The target is superoxide dismutase.

Target sequence: MSFELPALPYAQNALEPHISAETLEYHYGKHHNTYVVNLNNLIKDTEFAGKSLEEIVKTSSGGIFNNAAQVWNHTFYWHCLSPNGGGEPTGKVADAINQSFGSFAEFKAQFTDAAVKNFGAGWTWLVKKTDGTLAIVSTSNAATPLTTADKPLLTVDVWEHAYYIDYRNARPKYLENFWALVNWSFVEKNLA

Starting minibinder sequence: SVREFLRRFLEAARELLRRSGGRLSAEEQRAFFSEQRERLRQAERRGEIDADEDEEEEAAMSAMRQALQSGLDGKEFSKVMAALERLLQ

Predicted complex (target, then binder):
Amino acid sequence: MSFELPALPYAQNALEPHISAETLEYHYGKHHNTYVVNLNNLIKDTEFAGKSLEEIVKTSSGGIFNNAAQVWNHTFYWHCLSPNGGGEPTGKVADAINQSFGSFAEFKAQFTDAAVKNFGAGWTWLVKKTDGTLAIVSTSNAATPLTTADKPLLTVDVWEHAYYIDYRNARPKYLENFWALVNWSFVEKNLA
Amino acid sequence: SVREFLRRFLEAARELLRRSGGRLSAEEQRAFFSEQRERLRQAERRGEIDADEDEEEEAAMSAMRQALQSGLDGKEFSKVMAALERLLQ
Repeated sequence: MSFELPALPYAQNALEPHISAETLEYHYGKHHNTYVVNLNNLIKDTEFAGKSLEEIVKTSSGGIFNNAAQVWNHTFYWHCLSPNGGGEPTGKVADAINQSFGSFAEFKAQFTDAAVKNFGAGWTWLVKKTDGTLAIVSTSNAATPLTTADKPLLTVDVWEHAYYIDYRNARPKYLENFWALVNWSFVEKNLA
Repeated sequence: SVREFLRRFLEAARELLRRSGGRLSAEEQRAFFSEQRERLRQAERRGEIDADEDEEEEAAMSAMRQALQSGLDGKEFSKVMAALERLLQ
């Protein structure tokens, strides 16, 4: 069985005005889909045929890794966003953020700064460390904390295909709008 | 390709730095990066660079755009150069 492009958790225009339907047409319909197609082609007749996506990400390298990781990262990313997102976290998520960063405002500033400064293409993550504390991690290209002991809680895609249609080179503006979309329920689920 | 553009860019940057004796004015830096941004646009128009060709071209183009912008915004020339040199490794 080959992998399939997962359905978006919301309508293609549901993230407007923060992320346009046109951006999703290309980001989801072209970029994410191409990673799925490439992954299926690359694993054919290899030891990876029939393995789960997570297993492939954790054990592969080269082109197989790049495409598998990007499939995983993008699937995770769509769930990090919600048309009903934004605001501030509550409950255990808020407590963990306060404990590790001092306040949500401090966390937000540090996460935004890390994402804006993540040079080139990649992802910026909120993760839970093995000692239970939260941290901000930036990764390059397809790299993902899924291959580490860190547990991903939230991510933002800072590849230009995520924001260039709506924001051109203004990654800071994209990040400003990202906060209106954050799906804190998903973060809470990942923290558990 | 973006790698070929990058090699030419770094070569031009090293020559500029050598001619300036390592003392680039903000004006000289802005002029250099503005020229290189235009060269990048022309390379795209001519099809010498296609960011949608594959993941590596997309990533490299993103990094190149960011470096050119940071140089235009006054980031230290040597730091911009170091970031770009890592792309060739």

All structures and binding outcomes here are computed estimates of the interface, and none has been tested by experiment.

## Mutant 1

The starting design is the first parent sequence, and its helix 3 receives E58K, A63G, R65S and Q69N. Binder E58 lies against target W159 and hydrogen-bonds to target H161, while A63 touches target F119. R65 forms a salt bridge with target E160 and rests on target Y164, and Q69 grazes target N169.

The mutant is a much poorer predicted binder and cannot be placed reliably on the target. Reversing the charge at 58 and removing the salt-bridging arginine are plausible causes, and glycine may also loosen the helix.

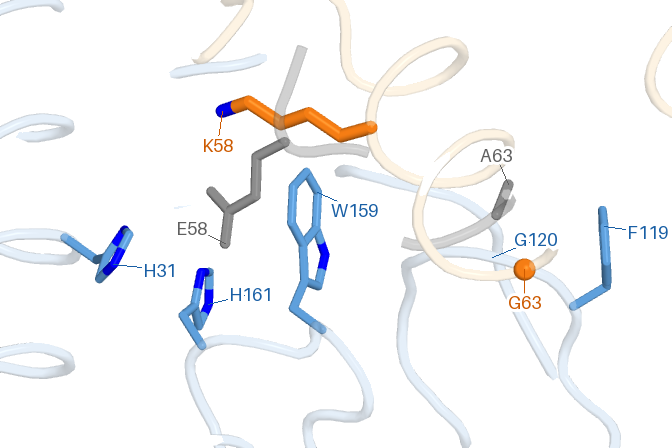
E58K and A63G overlaid on the parent pose near target F119, W159 and H161, with old side chains gray, new ones orange and target residues blue. The close-ups each come from a single predicted structure, whose polar contacts are dashed; only those that persist from model to model count as bonds in the text.

## Mutant 2

The swaps are A59F, S62L, R65F and A67E, all in helix 3. In the parent sequence, A59 touches target W159, S62 meets target E160, R65 engages target E160 and Y164, and A67 touches target F119.

This is a far poorer predicted binder, with no dependable pose. Larger side chains may crowd positions 59 and 62, and phenylalanine cannot replace arginine's charge.

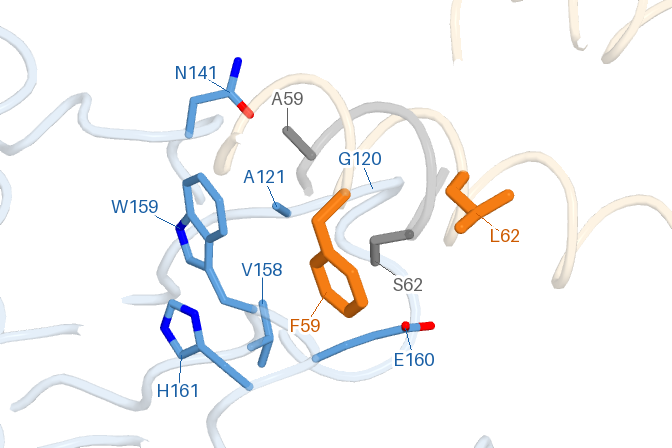
A59F and S62L overlaid on the parent pose near target G120, W159 and E160.

## Mutant 3

A51T alters a loop residue with no steady target contact. Q66M replaces a helix 3 glutamine that lies against target F119 and G120 and hydrogen-bonds to the latter's backbone.

The result is a better predicted binder and becomes the parent sequence. M66 gives up the hydrogen bond but keeps both neighbors and reaches target R171. Elsewhere, binder E58 gains a bond to the target E160 backbone, S62 meets target G120 and V80 meets target F119, while E55 loses its bond to target Q70. Flexible, nonpolar methionine probably suits the surface beside the aromatic ring. T51 still makes no steady contact, although an indirect contribution is possible.

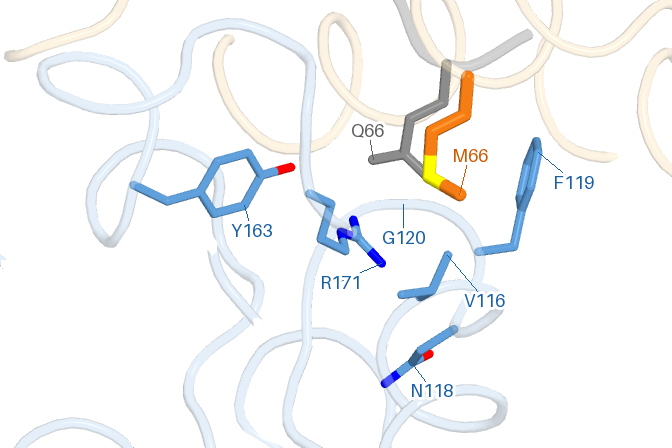
Q66M beside target F119, G120 and R171.

## Mutant 4

E44W in helix 2 accompanies A63S and R65H. Binder E44 and R65 both hydrogen-bond to target Y164, R65 also pairs with target E160, and A63 touches target F119.

These swaps give a much poorer predicted binder. W44 and H65 touch target Y164 without hydrogen-bonding to it, and H65 offers target E160 a hydrogen bond in place of the salt bridge. S63 still meets target F119. Weaker polar interactions may explain the decline, since histidine is shorter than arginine and usually neutral.

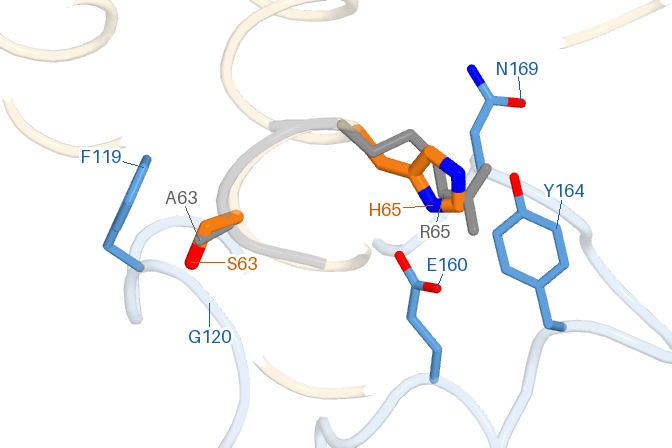
R65H and A63S near target F119, E160 and Y164.

## Mutant 5

E55R and E58D change two helix 3 glutamates. Binder E55 hydrogen-bonds to target Y35 and lies against target W159. E58 touches target W159 and H161, bonding to that histidine's side chain and to the backbone of target E160 and H161.

The mutant is a far poorer predicted binder, and its placement is uncertain. Aspartate may be too short for the bonds made at 58, while arginine turns a hydrogen-bond acceptor at 55 into a bulky, positive donor.

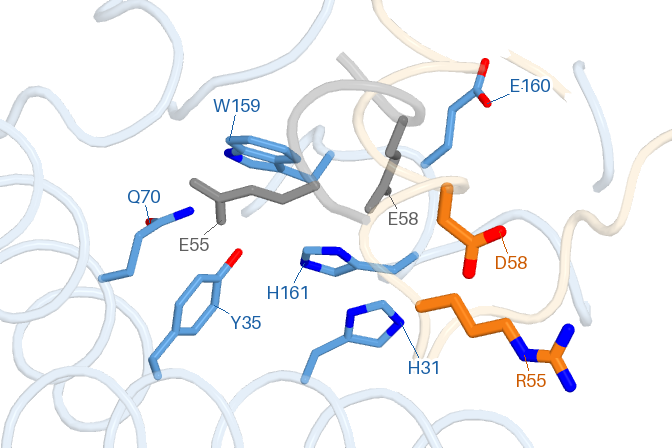
E58D and E55R overlaid on the parent pose near target Y35, W159 and H161.

## Mutant 6

Here E55K is paired with R65A. Binder E55 contacts target Y35 and W159, and R65 supplies a salt bridge to target E160 and a hydrogen bond to target Y164.

A much poorer predicted binder results, without a reliable pose. Retaining E58 is therefore not enough. The charge reversal at 55, the loss of arginine's polar group, or both may be responsible.

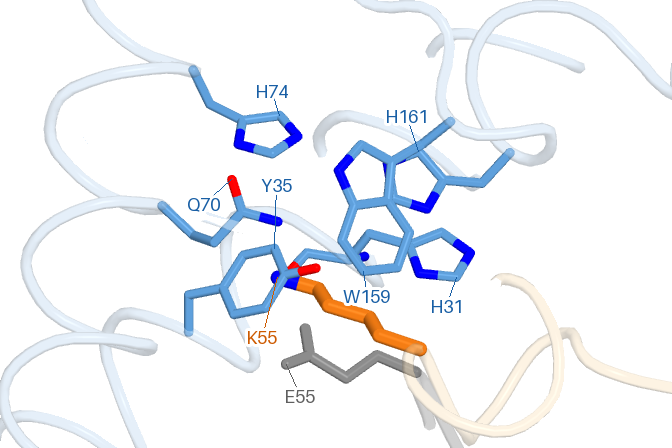
E55K overlaid on the parent pose near target Y35, Q70 and W159.

## Mutant 7

This mutant carries D52E, E58D, M66Q and E76A. In the binder's loops, D52 brushes target Y26 and H31, and E76 touches target F119. E58 bonds to target E160 and H161, while M66 contacts target F119, G120 and R171.

It is a far poorer predicted binder, with no trustworthy arrangement on the target. Because the starting design accommodates glutamine at 66, the shortened acid at 58 is a likelier cause, though the loop swaps may contribute.

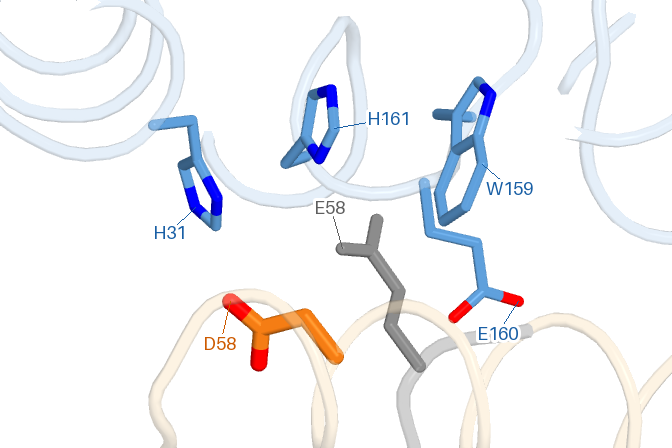
E58D overlaid on the parent pose near target W159, E160 and H161.

## Mutant 8

E55W and E58Y in helix 3 join K79M and V80F in helix 4. The two binder glutamates lie against target W159 and between them bond to target Y35, E160 and H161. K79 and V80 both touch target F119.

The combination is a much poorer predicted binder whose contacts cannot be assigned with confidence. The target surface around W159 seems to need acidic hydrogen-bond acceptors more than additional aromatic bulk.

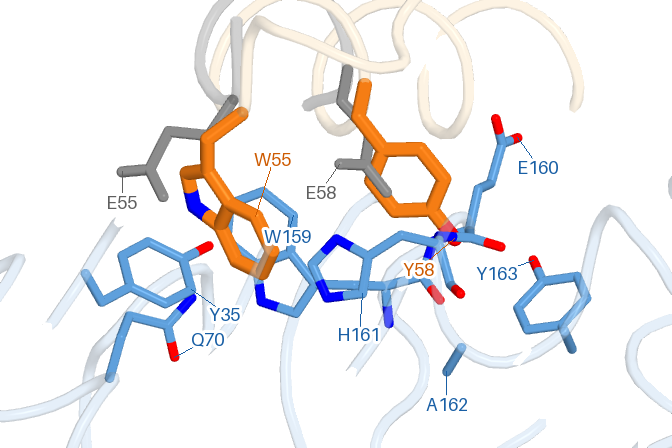
E58Y and E55W overlaid on the parent pose near target Y35, W159 and H161.

## Mutant 9

Helix 3 receives E58D, A63G and M66F. Binder E58 bonds to target E160 and H161, A63 meets target F119, and M66 spans target F119, G120 and R171.

This mutant is a far poorer predicted binder and lacks a convincing pose. Aspartate shortens the reach at 58, glycine removes a contacting methyl group, and rigid phenylalanine may not fit where methionine bends. Any of these could matter.

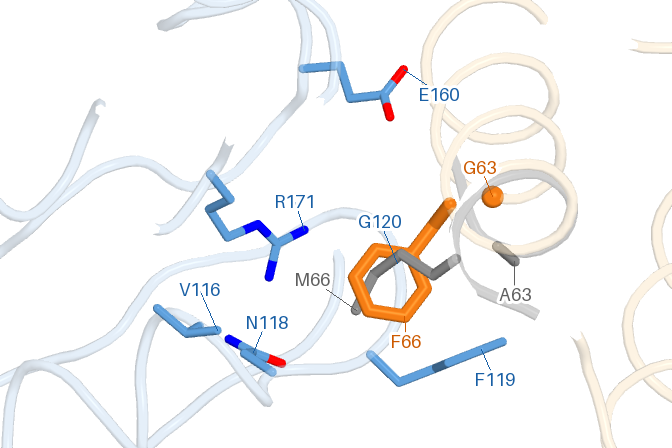
M66F and A63G near target F119, G120 and R171.

## Mutant 10

S62H and M66H place histidines one helical turn apart. Binder S62 hydrogen-bonds to the target G120 backbone and touches target E160, while M66 contacts target F119, G120 and R171.

The pair makes a poorer predicted binder. H62 bonds to target R171 and the backbone of target G120, A121 and E160. H66 keeps target F119 and bonds to the target G120 backbone, and E55 regains target Q70. However, binder E58 loses its backbone bonds and R65 its bond to target Y164. The larger residue at 62 may shift the helix, trading established interactions for less useful ones.

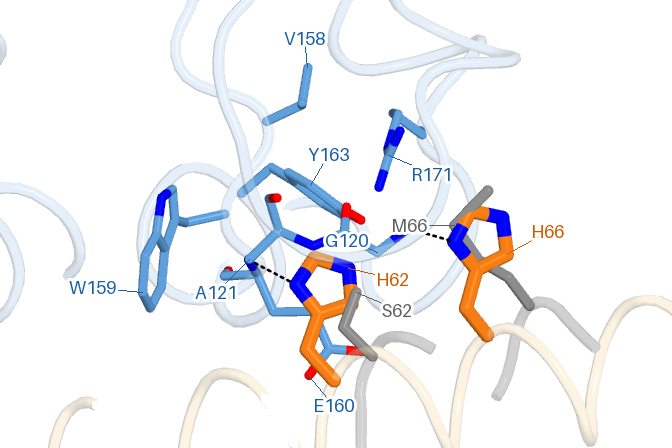
S62H and M66H near target G120, A121, E160 and R171.

## Mutant 11

A63D and M66V replace two binder residues that touch target F119, with M66 also reaching target G120 and R171.

The mutant is a much poorer predicted binder, and its position is unresolved. A charge beside the target's phenyl ring is probably costly to bury, and branched valine is shorter than methionine and less suited to a helix.

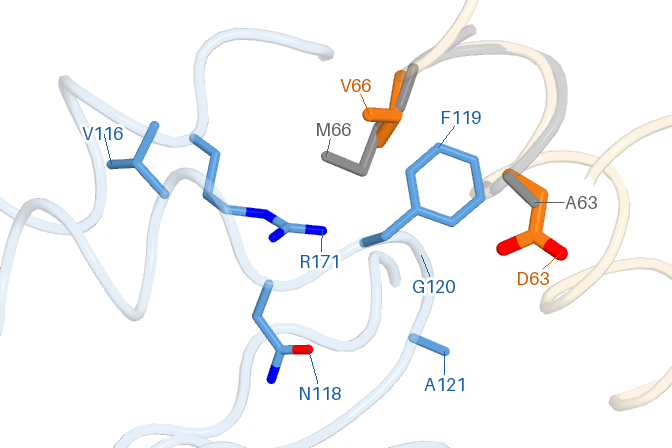
M66V and A63D near target F119, G120 and R171.

## Mutant 12

The swaps are R65Y, M66Q and E76A. Binder R65 bonds to target E160 and Y164, while M66 and E76 both lie against target F119.

Together they yield a far poorer predicted binder that cannot be positioned confidently. Tyrosine cannot form the salt bridge, and the other swaps may reduce nonpolar contact with target F119.

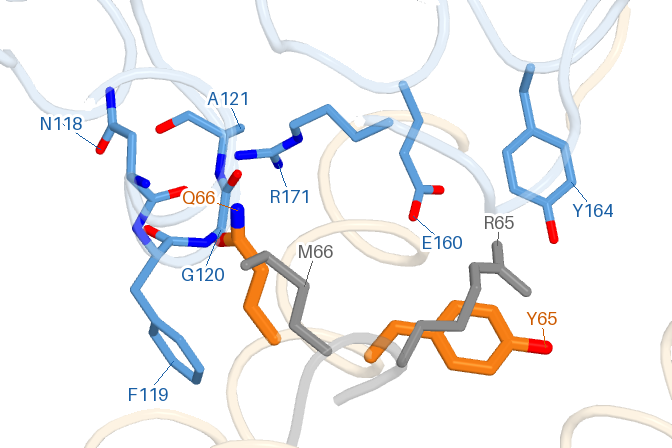
M66Q and R65Y overlaid on the parent pose near target F119, E160 and Y164.

## Mutant 13

R30E, E55D and A83R fall in helices 2, 3 and 4, respectively. Binder E55 bonds to target Y35 and touches target W159, whereas R30 and A83 have no steady target contact in the parent sequence.

This is a better predicted binder, and all three swaps are carried forward. D55 keeps the glutamate's contacts, E30 has no steady partner, and R83 only skims target F119 and N141. A shorter acid evidently fits at 55, but the contacts do not explain the gain.

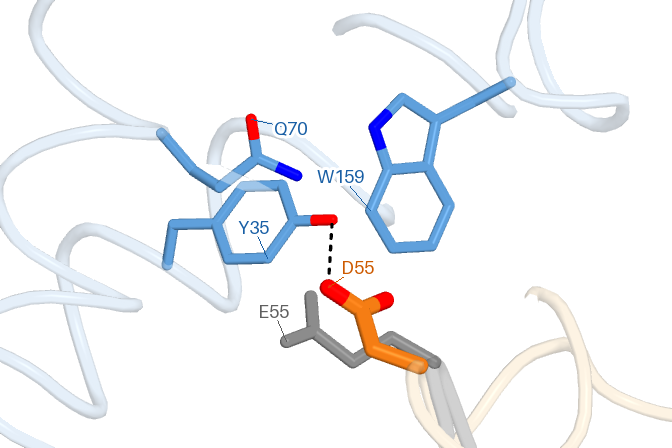
E55D beside target Y35, Q70 and W159.

## Mutant 14

E58N and R65Y neutralize two helix 3 charges. Binder E58 hydrogen-bonds to target E160 and H161, and R65 engages target E160 and Y164.

The outcome is a much poorer predicted binder with no reliable pose. Both replacements can form hydrogen bonds, which suggests that polarity alone is insufficient without the original charge or reach.

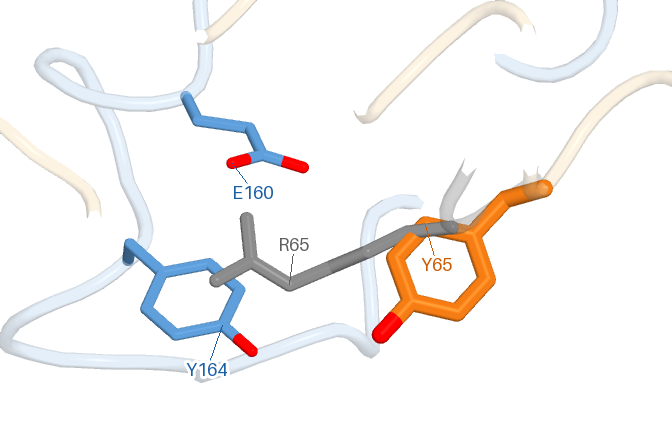
R65Y overlaid on the parent pose near target E160 and Y164.

## Mutant 15

A59S, A63Y and A67H in helix 3 accompany R83E in helix 4. Binder A59 touches target W159 and A63 touches target F119. A67 and R83 only graze that phenylalanine, with R83 also brushing target N141.

The mutant is a better predicted binder and becomes the parent sequence. S59 keeps target W159 and adds a hydrogen bond to target N141. Y63 covers target F119 and G120, and binder H67, S70 and D73 also gather around the phenylalanine. E83 has no steady contact. S62 gains a bond to target E160, while R65 keeps its salt bridge but loses close packing there, and M66 leaves target G120. Fuller enclosure of target F119 and the new hydrogen bonds probably help, although no swap is tested alone.

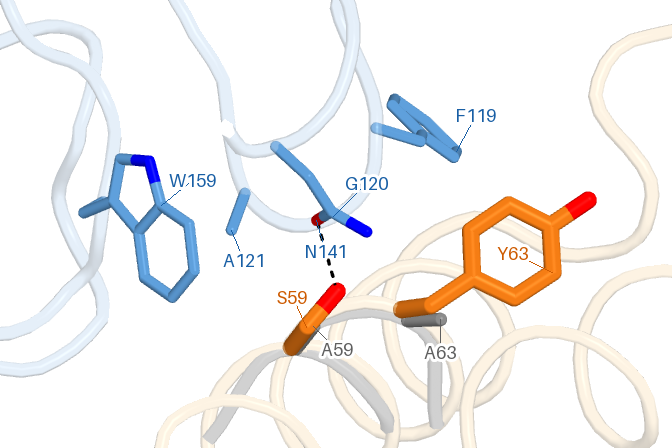
A59S and A63Y near target F119, G120, N141 and W159.

## Mutant 16

M64F, R65F and M66Q change consecutive helix 3 residues. Binder M64 has no steady target contact, R65 pairs with target E160 and touches target Y164, and M66 meets target F119 and R171.

They produce a far poorer predicted binder of uncertain placement. Losing the salt bridge is a likely cause, perhaps compounded by a more polar residue at 66 or altered packing within the binder at 64.

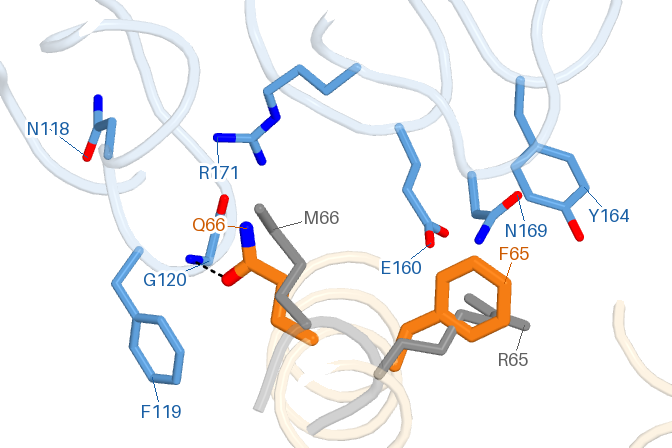
M66Q and R65F near target F119, E160, Y164 and R171.

## Mutant 17

D55R is combined with R65H. Binder D55 bonds to target Y35 and rests against target W159, while R65 contacts target E160 and Y164.

This is a much poorer predicted binder, with no dependable pose. As in mutant 6, a positive residue replaces the acid at 55 while arginine is lost at 65, and either change could disrupt the interface.

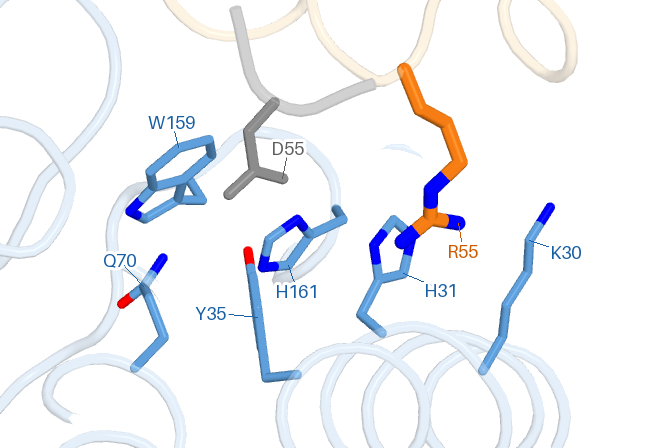
D55R overlaid on the parent pose near target K30, Y35 and W159.

## Mutant 18

The swaps are D55F, E58Y, S59A and K75R. Binder D55, E58 and S59 all touch target W159, and their hydrogen-bond partners include target Y35, H161 and N141, respectively. Loop residue K75 makes no steady target contact.

The mutant is a far poorer predicted binder and cannot be placed with confidence. As in mutant 8, aromatic rings replace both acids, probably dismantling the polar network, and alanine also removes the bonding hydroxyl at 59.

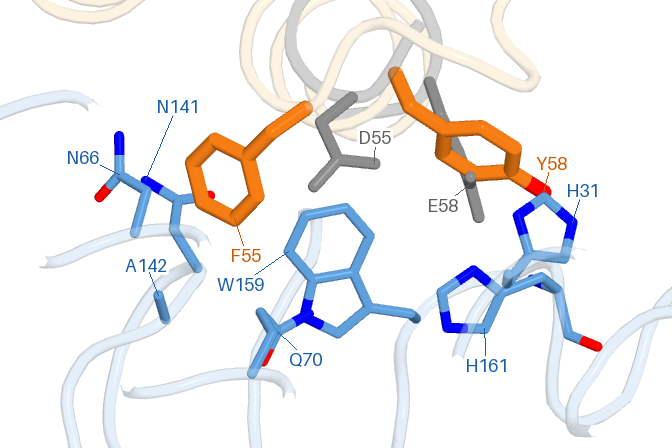
E58Y and D55F near target Q70, N141, W159 and H161.

## What the predictions favor

The best design is mutant 15, a far better predicted binder than the start, with a confidently modelled interface. It carries R30E, A51T, E55D, A59S, A63Y, Q66M, A67H and A83E.

Final sequence: SVREFLRRFLEAARELLRRSGGRLSAEEQEAFFSEQRERLRQAERRGEIDTDEDDEEESAMSYMRMHLQSGLDGKEFSKVMAELERLLQ

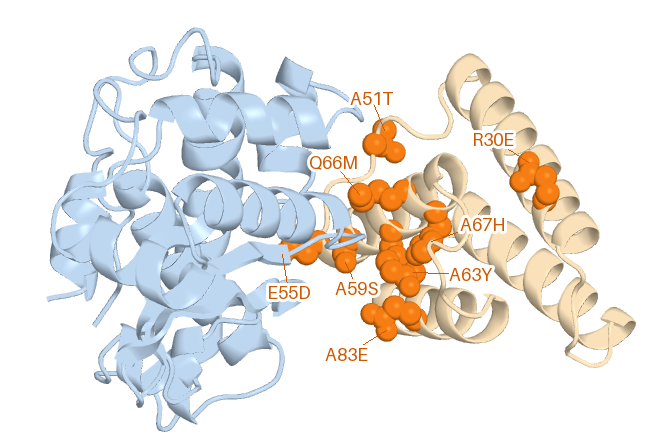
The final complex, with the target pale blue, the binder pale orange and side chains that differ from the start as orange spheres.

Binder helix 3 carries most of the interface. Because the swaps come in groups, preferences at single positions are inferences. Around target W159, the predictions favor an acid at 55 for target Y35, glutamate at 58 for target H161 and the adjoining backbone, and a small residue at 59, where serine reaches target N141. At target E160, they favor serine at 62 and arginine at 65. Around target F119, they favor tyrosine at 63, methionine at 66 and histidine at 67, supported by binder S70 and D73. At the edges, binder E53 forms a salt bridge with target K30, and Q69 hydrogen-bonds to target N169.

Every mutant that replaces binder E58 or R65 is a much poorer predicted binder, even when the acid at 58 is merely shortened. The predictions also disfavor designs with positive or aromatic residues at 55, bulky residues at 59 or 62, glycine, serine or aspartate at 63, or any tested replacement for methionine at 66.